Scientist: The target is Ivy, an inhibitor of lysozyme, from an unclassified Novosphingobium.

Its sequence, possibly a single domain, is: MIATRIAVTALTFLASAAALAAPPAKAPPVEAYVGKYPFDKVDGVSFLDHPAVRAAVTRAVSDPKARAWLLDAKGSPFPQVKRENAELVVIGCQQHACDRRNWAIYFNPASNRTRVCYSATGAQSRWYNGRGGSRVLAGSCPS

The starting design, a 94-residue minibinder, is: DEEEEEERRRLYYDFIVDFFKILLRKFRTYRELKRAGEATEEDRAELRKYARNLYEIIRGFQERFAGATSEEARELQRAADEMLAVIEEILAAA

Where does it sit?

Colleague: Two binder helices lie across a site made mostly of loops, including the target's Tyr37 to Asp40, Pro77 to Gln80 and Gln94 to Asp99. Every structure and change in binding here is computed, not measured.

Scientist: The binder's Arg8, in helix 1, only grazes the target's Phe39 and Asp40. Is Arg8Gly harmful or helpful?

Colleague: Harmful, the prediction suggests. Gly8 just brushes Phe39, although binder Phe65 now rests against that ring. Glycine's flexibility may loosen the helix.

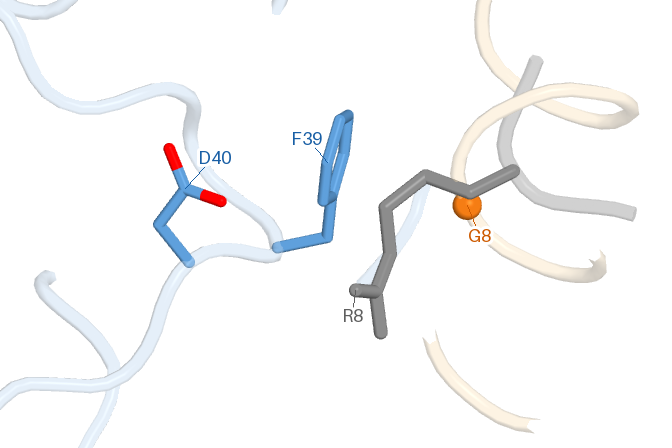
Arg8Gly beside target Phe39 and Asp40, with the old side chain gray, the new orange and target residues blue. Dashes in these pictures mark polar contacts in a single prediction; the discussion ignores those that don't recur across predictions.

Scientist: Phe61, in helix 2, hardly reaches target Tyr37. How would a Phe61Pro mutant fare against the running best, still the starting design?

Colleague: Likely worse. Contact with Tyr37 stays marginal, and binder Asp14 gains a hydrogen bond to target Gln95. Proline lacks a backbone NH and probably disturbs helix 2.

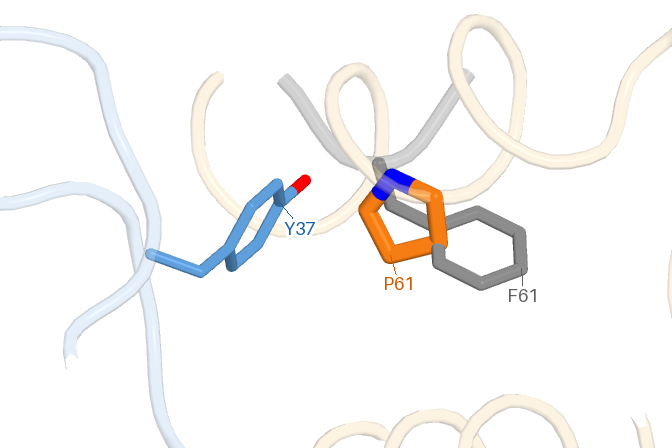
Phe61Pro beside target Tyr37.

Scientist: Tyr12, in helix 1, lies against the target's Tyr37 and Phe78. Is the Tyr12Glu mutant tighter or looser?

Colleague: Far looser in the prediction, with no reliable placement on the target. Burying a negative charge among those rings is presumably costly.

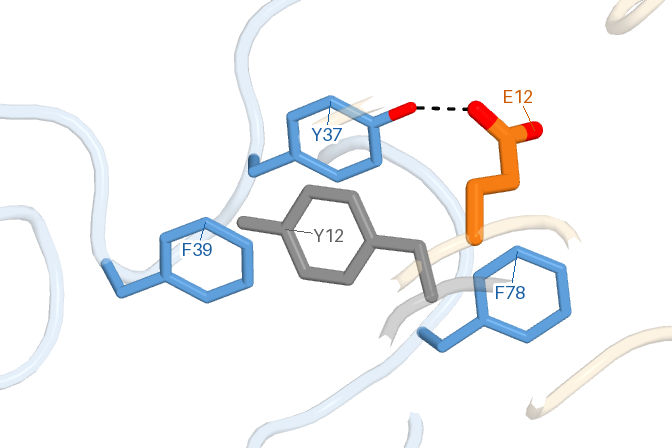
Tyr12Glu with target Tyr37, Phe39 and Phe78.

Scientist: In helix 1, Asp14 skims target Gln95, while Phe19 meets target Phe78, Cys93 and Cys98. How would binding shift with Asp14Pro and Phe19Trp together?

Colleague: It is predicted to strengthen, making this the running best. Pro14 rests on Gln95 and Trp19 on the target's Pro79 and Cys93, while binder Phe15 leaves Phe78. Both swaps add nonpolar surface, which may help, but this mutant cannot divide the credit.

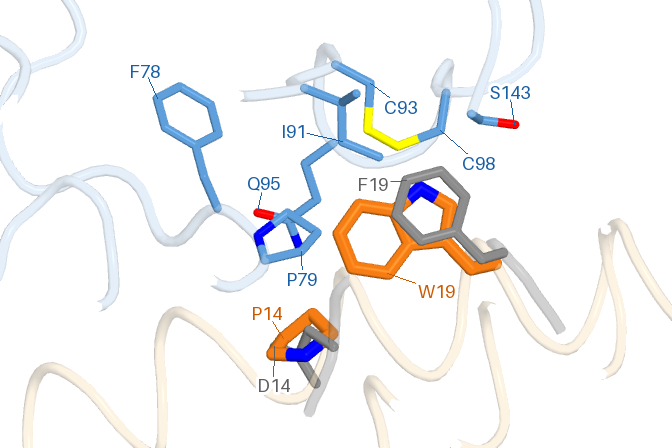
Phe19Trp and Asp14Pro with target Phe78, Pro79, Cys93 and Gln95.

Scientist: Asp18, in the same helix, hydrogen-bonds to the backbone of target His96 and leans on that residue and Cys98. What happens with Asp18Gln?

Colleague: Predicted binding gets much weaker. Gln18 keeps only Cys98, and binder Pro14 leaves Gln95, though binder Gly60 gains a backbone hydrogen bond to target Gln80. The longer, neutral side chain probably cannot reproduce aspartate's hold on the loop.

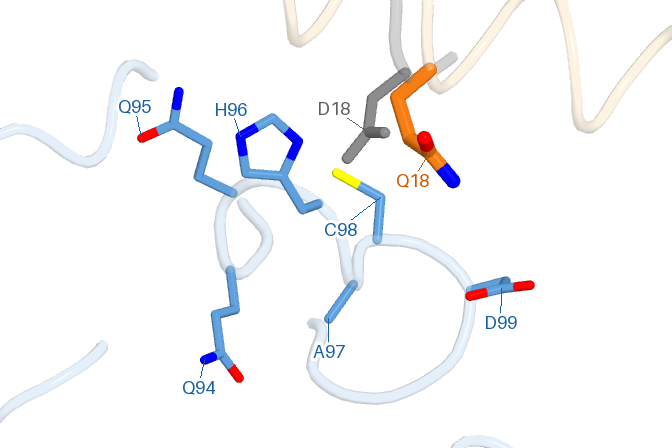
Asp18Gln beside target Gln95, His96 and Cys98.

Scientist: Arg8 now rests on target Phe39. Does Arg8Phe hurt or help?

Colleague: Neither, in the model, so Arg8 stays. Phe8 meets both Tyr37 and Phe39. Binder Tyr50 reaches target Ser143 and binder Asn53 hydrogen-bonds to target Lys82, but Asp18 no longer leans on His96. Perhaps the gains and loss cancel.

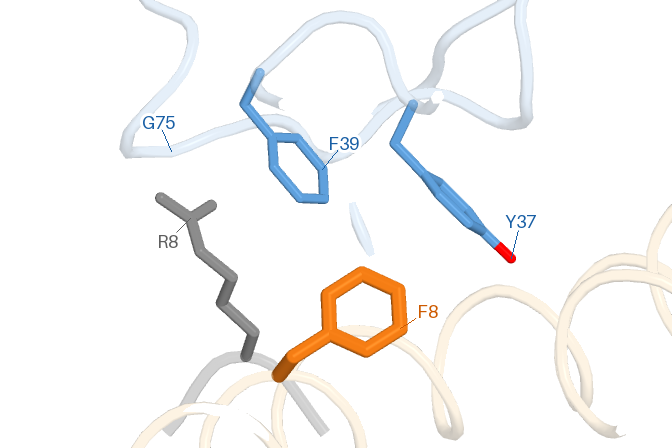
Arg8Phe with target Tyr37 and Phe39.

Scientist: Phe15, in helix 1, nestles against the target's Pro77, Cys93, Gln95 and Cys98, and Phe61's backbone hydrogen-bonds to target Tyr37. How would the binder fare with Phe15Tyr and Phe61Trp?

Colleague: Likely far worse than the running best, and no trustworthy bound structure emerges. A hydroxyl may crowd Phe15's niche, or tryptophan may be too bulky; either swap could be responsible.

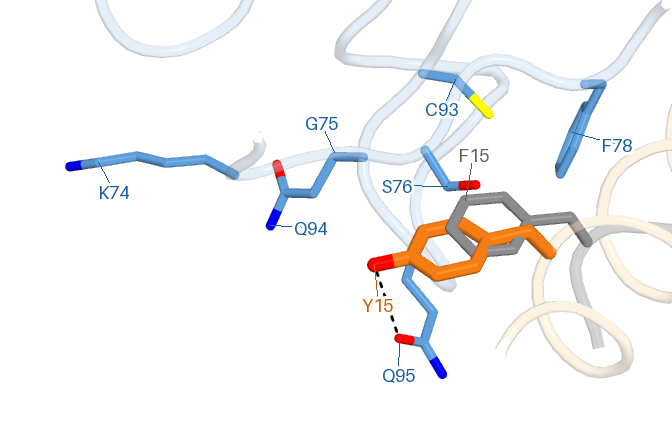
Phe15Tyr with target Phe78, Cys93, Gln94 and Gln95.

Scientist: Pro14 sits against target Gln95. Is the reversion Pro14Asp tighter or looser?

Colleague: Looser, as modelled. Asp14 hydrogen-bonds to Gln95 and binder Phe15 regains target Phe78, but binder Tyr12 loses target Pro77. So proline contributes, at least alongside Trp19, unusual as it is within a helix. Its ring may suit Gln95 better than a charge that must shed water.

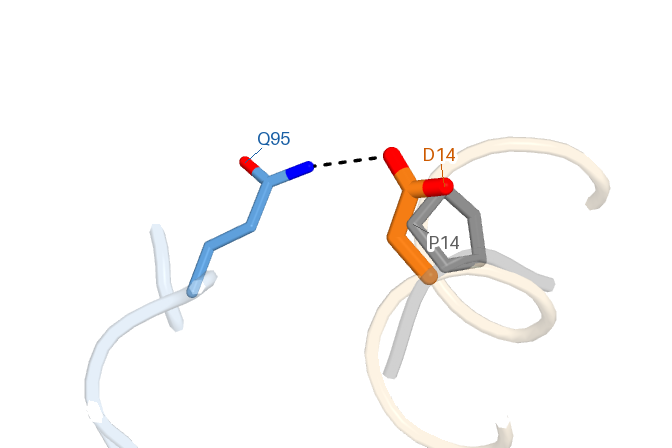
Pro14Asp beside target Gln95.

Scientist: Tyr12 now contacts the target's Tyr37, Pro77 and Phe78, and hydrogen-bonds to Phe78's backbone. How would Tyr12Met shift binding?

Colleague: The prediction is that it strengthens, so Met12 joins the running best. It gives up Phe78 and the hydrogen bond, and settles among Tyr37, Phe39 and Pro77. Considering glutamate too, this spot seems to favor nonpolar packing, and flexible methionine may fit more closely than a ring.

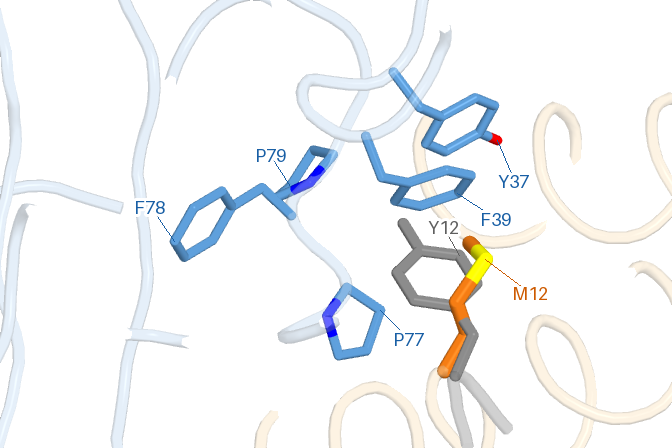
Tyr12Met with target Tyr37, Phe39, Pro77 and Phe78.

Scientist: Asp18 still holds target His96's backbone and touches Cys98. What if we go with Asp18Ser?

Colleague: Binding is expected to weaken. Ser18 retains only Cys98. A shorter and a longer neutral side chain both lose the hydrogen bond, suggesting that aspartate's reach and charge matter.

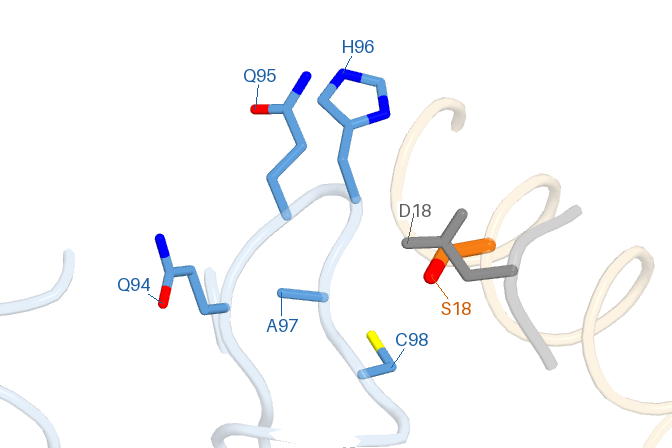
Asp18Ser beside target His96 and Cys98.

Scientist: Arg8 lies on target Phe39, and Asn53, in helix 2, hydrogen-bonds to target Ser143's backbone. Is Arg8Trp with Asn53Tyr harmful or helpful?

Colleague: Very harmful, by prediction, leaving the binder's placement uncertain. Position 8 tolerates phenylalanine, so I suspect the ring at 53, but neither swap is isolated.

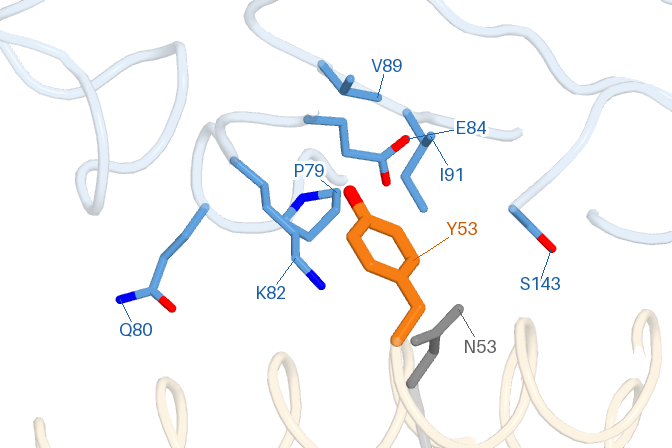
Asn53Tyr with target Pro79, Lys82, Ile91 and Ser143.

Scientist: In helix 2, Glu56 barely reaches target Lys82, and Phe61 grazes target Tyr37. How would Glu56Gln plus Phe61Tyr compare?

Colleague: Likely on par with the running best, which stays unchanged. Gln56 has no lasting contact, and Tyr61 hydrogen-bonds to Tyr37 through its backbone, as phenylalanine also can. Both side chains seem peripheral in this design.

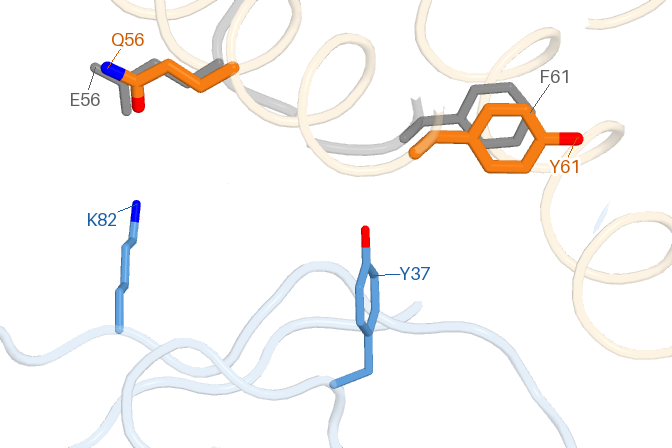
Phe61Tyr and Glu56Gln with target Tyr37 and Lys82.

Scientist: Asn53 has that hydrogen bond to target Ser143. Is the Asn53Gln mutant tighter or looser?

Colleague: Looser, according to the model. Gln53 merely brushes Ser143 and target Lys82. Binder Arg8 gains a salt bridge to target Asp40 and Phe15 reaches target Gln94, while binder Leu11 leaves target Pro77. The extra methylene probably carries the amide past its partner.

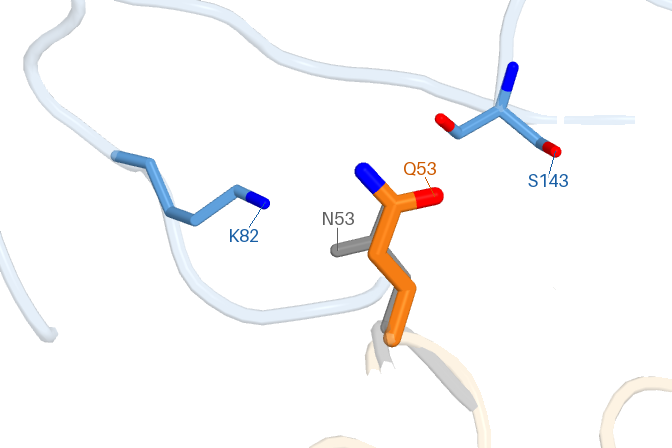
Asn53Gln with target Lys82 and Ser143.

Scientist: With Asn53 bonded to target Ser143 and Phe61 just touching target Tyr37, how would Asn53Phe plus Phe61Asn shift binding?

Colleague: It is predicted to weaken sharply. Phe53 trades the hydrogen bond for the target's Pro79 and Ile91, and Asn61's backbone bonds to Tyr37. Losing the Ser143 link may be the cost, though removing the ring at 61 could also unsettle the binder.

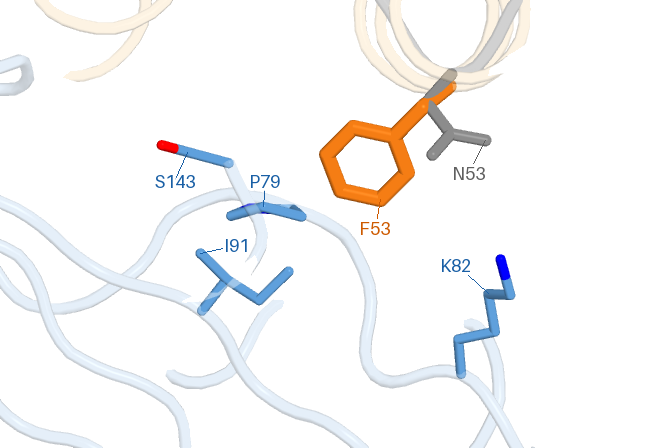
Asn53Phe with target Pro79, Ile91 and Ser143.

Scientist: Ile57, in helix 2, rests on target Pro79. What happens with Ile57Tyr?

Colleague: Predicted binding improves, and the swap is kept. Tyr57 spans the target's Tyr37, Phe78 and Pro79 and hydrogen-bonds to Pro77's backbone. Binder Phe15 also regains Phe78, and binder Arg64 meets target Phe39. The ring likely fills spare room while its hydroxyl finds a partner.

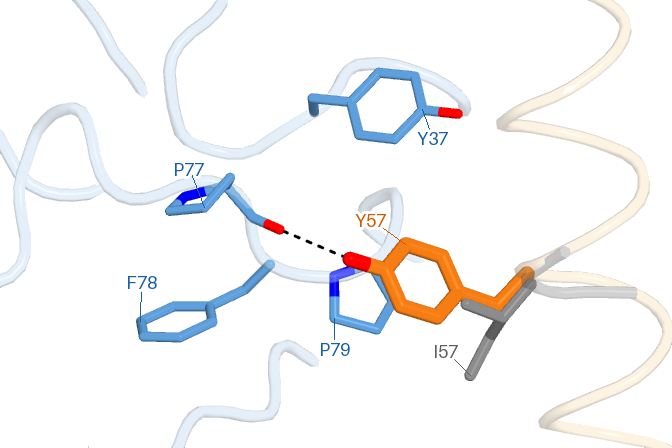
Ile57Tyr with target Tyr37, Pro77, Phe78 and Pro79.

Scientist: Leu11, in helix 1, touches target Pro77, and Tyr50, in helix 2, skims target Ser143. Do Leu11Ala and Tyr50Glu together hurt or help?

Colleague: They help in the prediction, and both enter the running best. Ala11 and Glu50 hardly touch those partners, so their own contacts don't explain it. Binder Trp19 gains the target's Phe78 and Ile91, and binder Lys49 forms a salt bridge with target Glu84. The helices may seat better, through either swap or both.

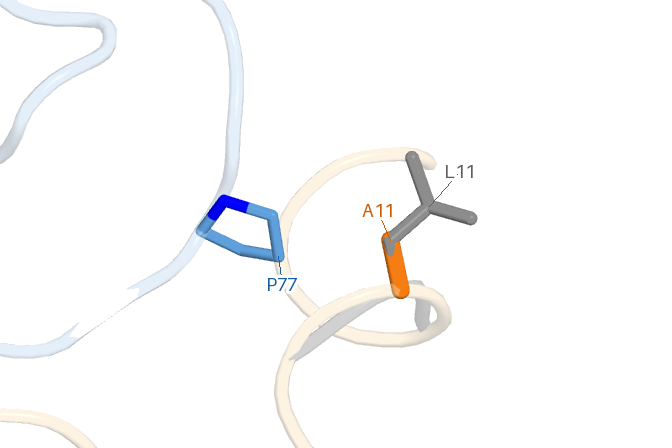
Leu11Ala beside target Pro77.

Scientist: Phe15 now contacts the target's Pro77, Phe78, Cys93, Gln95 and Cys98. How would Phe15Ile fare?

Colleague: Likely far worse than the running best. Ile15 loses Pro77 and Phe78, the Lys49 salt bridge disappears, and so does Tyr57's hydrogen bond. Fresh contacts, from Tyr57 to target Ile91 and from Phe61 and Arg64 to target Tyr37, don't compensate. Isoleucine is probably too short to bridge the two loops.

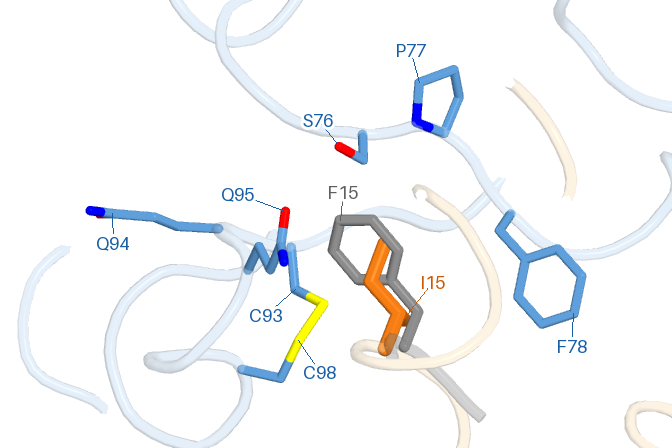
Phe15Ile with target Pro77, Phe78, Cys93, Gln95 and Cys98.

Scientist: Which design is best overall?

Colleague: The one carrying Leu11Ala, Tyr12Met, Asp14Pro, Phe19Trp, Tyr50Glu and Ile57Tyr. It is predicted to bind far better than the start, with a confidently modelled interface.

Its sequence is: DEEEEEERRRAMYPFIVDWFKILLRKFRTYRELKRAGEATEEDRAELRKEARNLYEYIRGFQERFAGATSEEARELQRAADEMLAVIEEILAAA

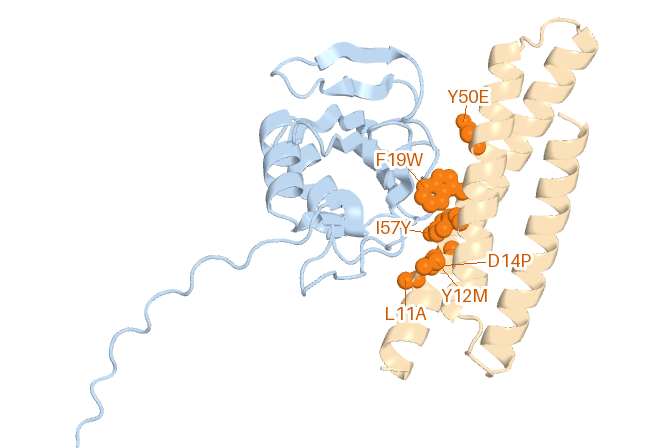
The final complex, with the target pale blue, the binder pale orange and side chains that differ from the start as orange spheres.

Scientist: So what does this target want from a binder?

Colleague: The predictions favor a largely nonpolar core around the target's Pro77, Phe78, Pro79, Cys93 and Cys98. The binder supplies phenylalanine at 15, tryptophan at 19, and tyrosine at 57 with its hydrogen bond to the target backbone. Flexible methionine suits 12, beside target Tyr37 and Phe39, and proline suits 14, against target Gln95.

They also favor short, well-placed polar side chains: binder Asp18 for target His96's backbone and binder Asn53 for target Ser143's. Salt bridges line the rim, from the binder's Arg25, Lys49, Glu56 and Arg64 to the target's Asp99, Glu84, Lys82 and Asp40 respectively, though none is tested alone.

They argue against glycine at 8, a negative charge at 12, a smaller branched side chain at 15, proline at 61, and replacing Asp18 or Asn53, even with close relatives.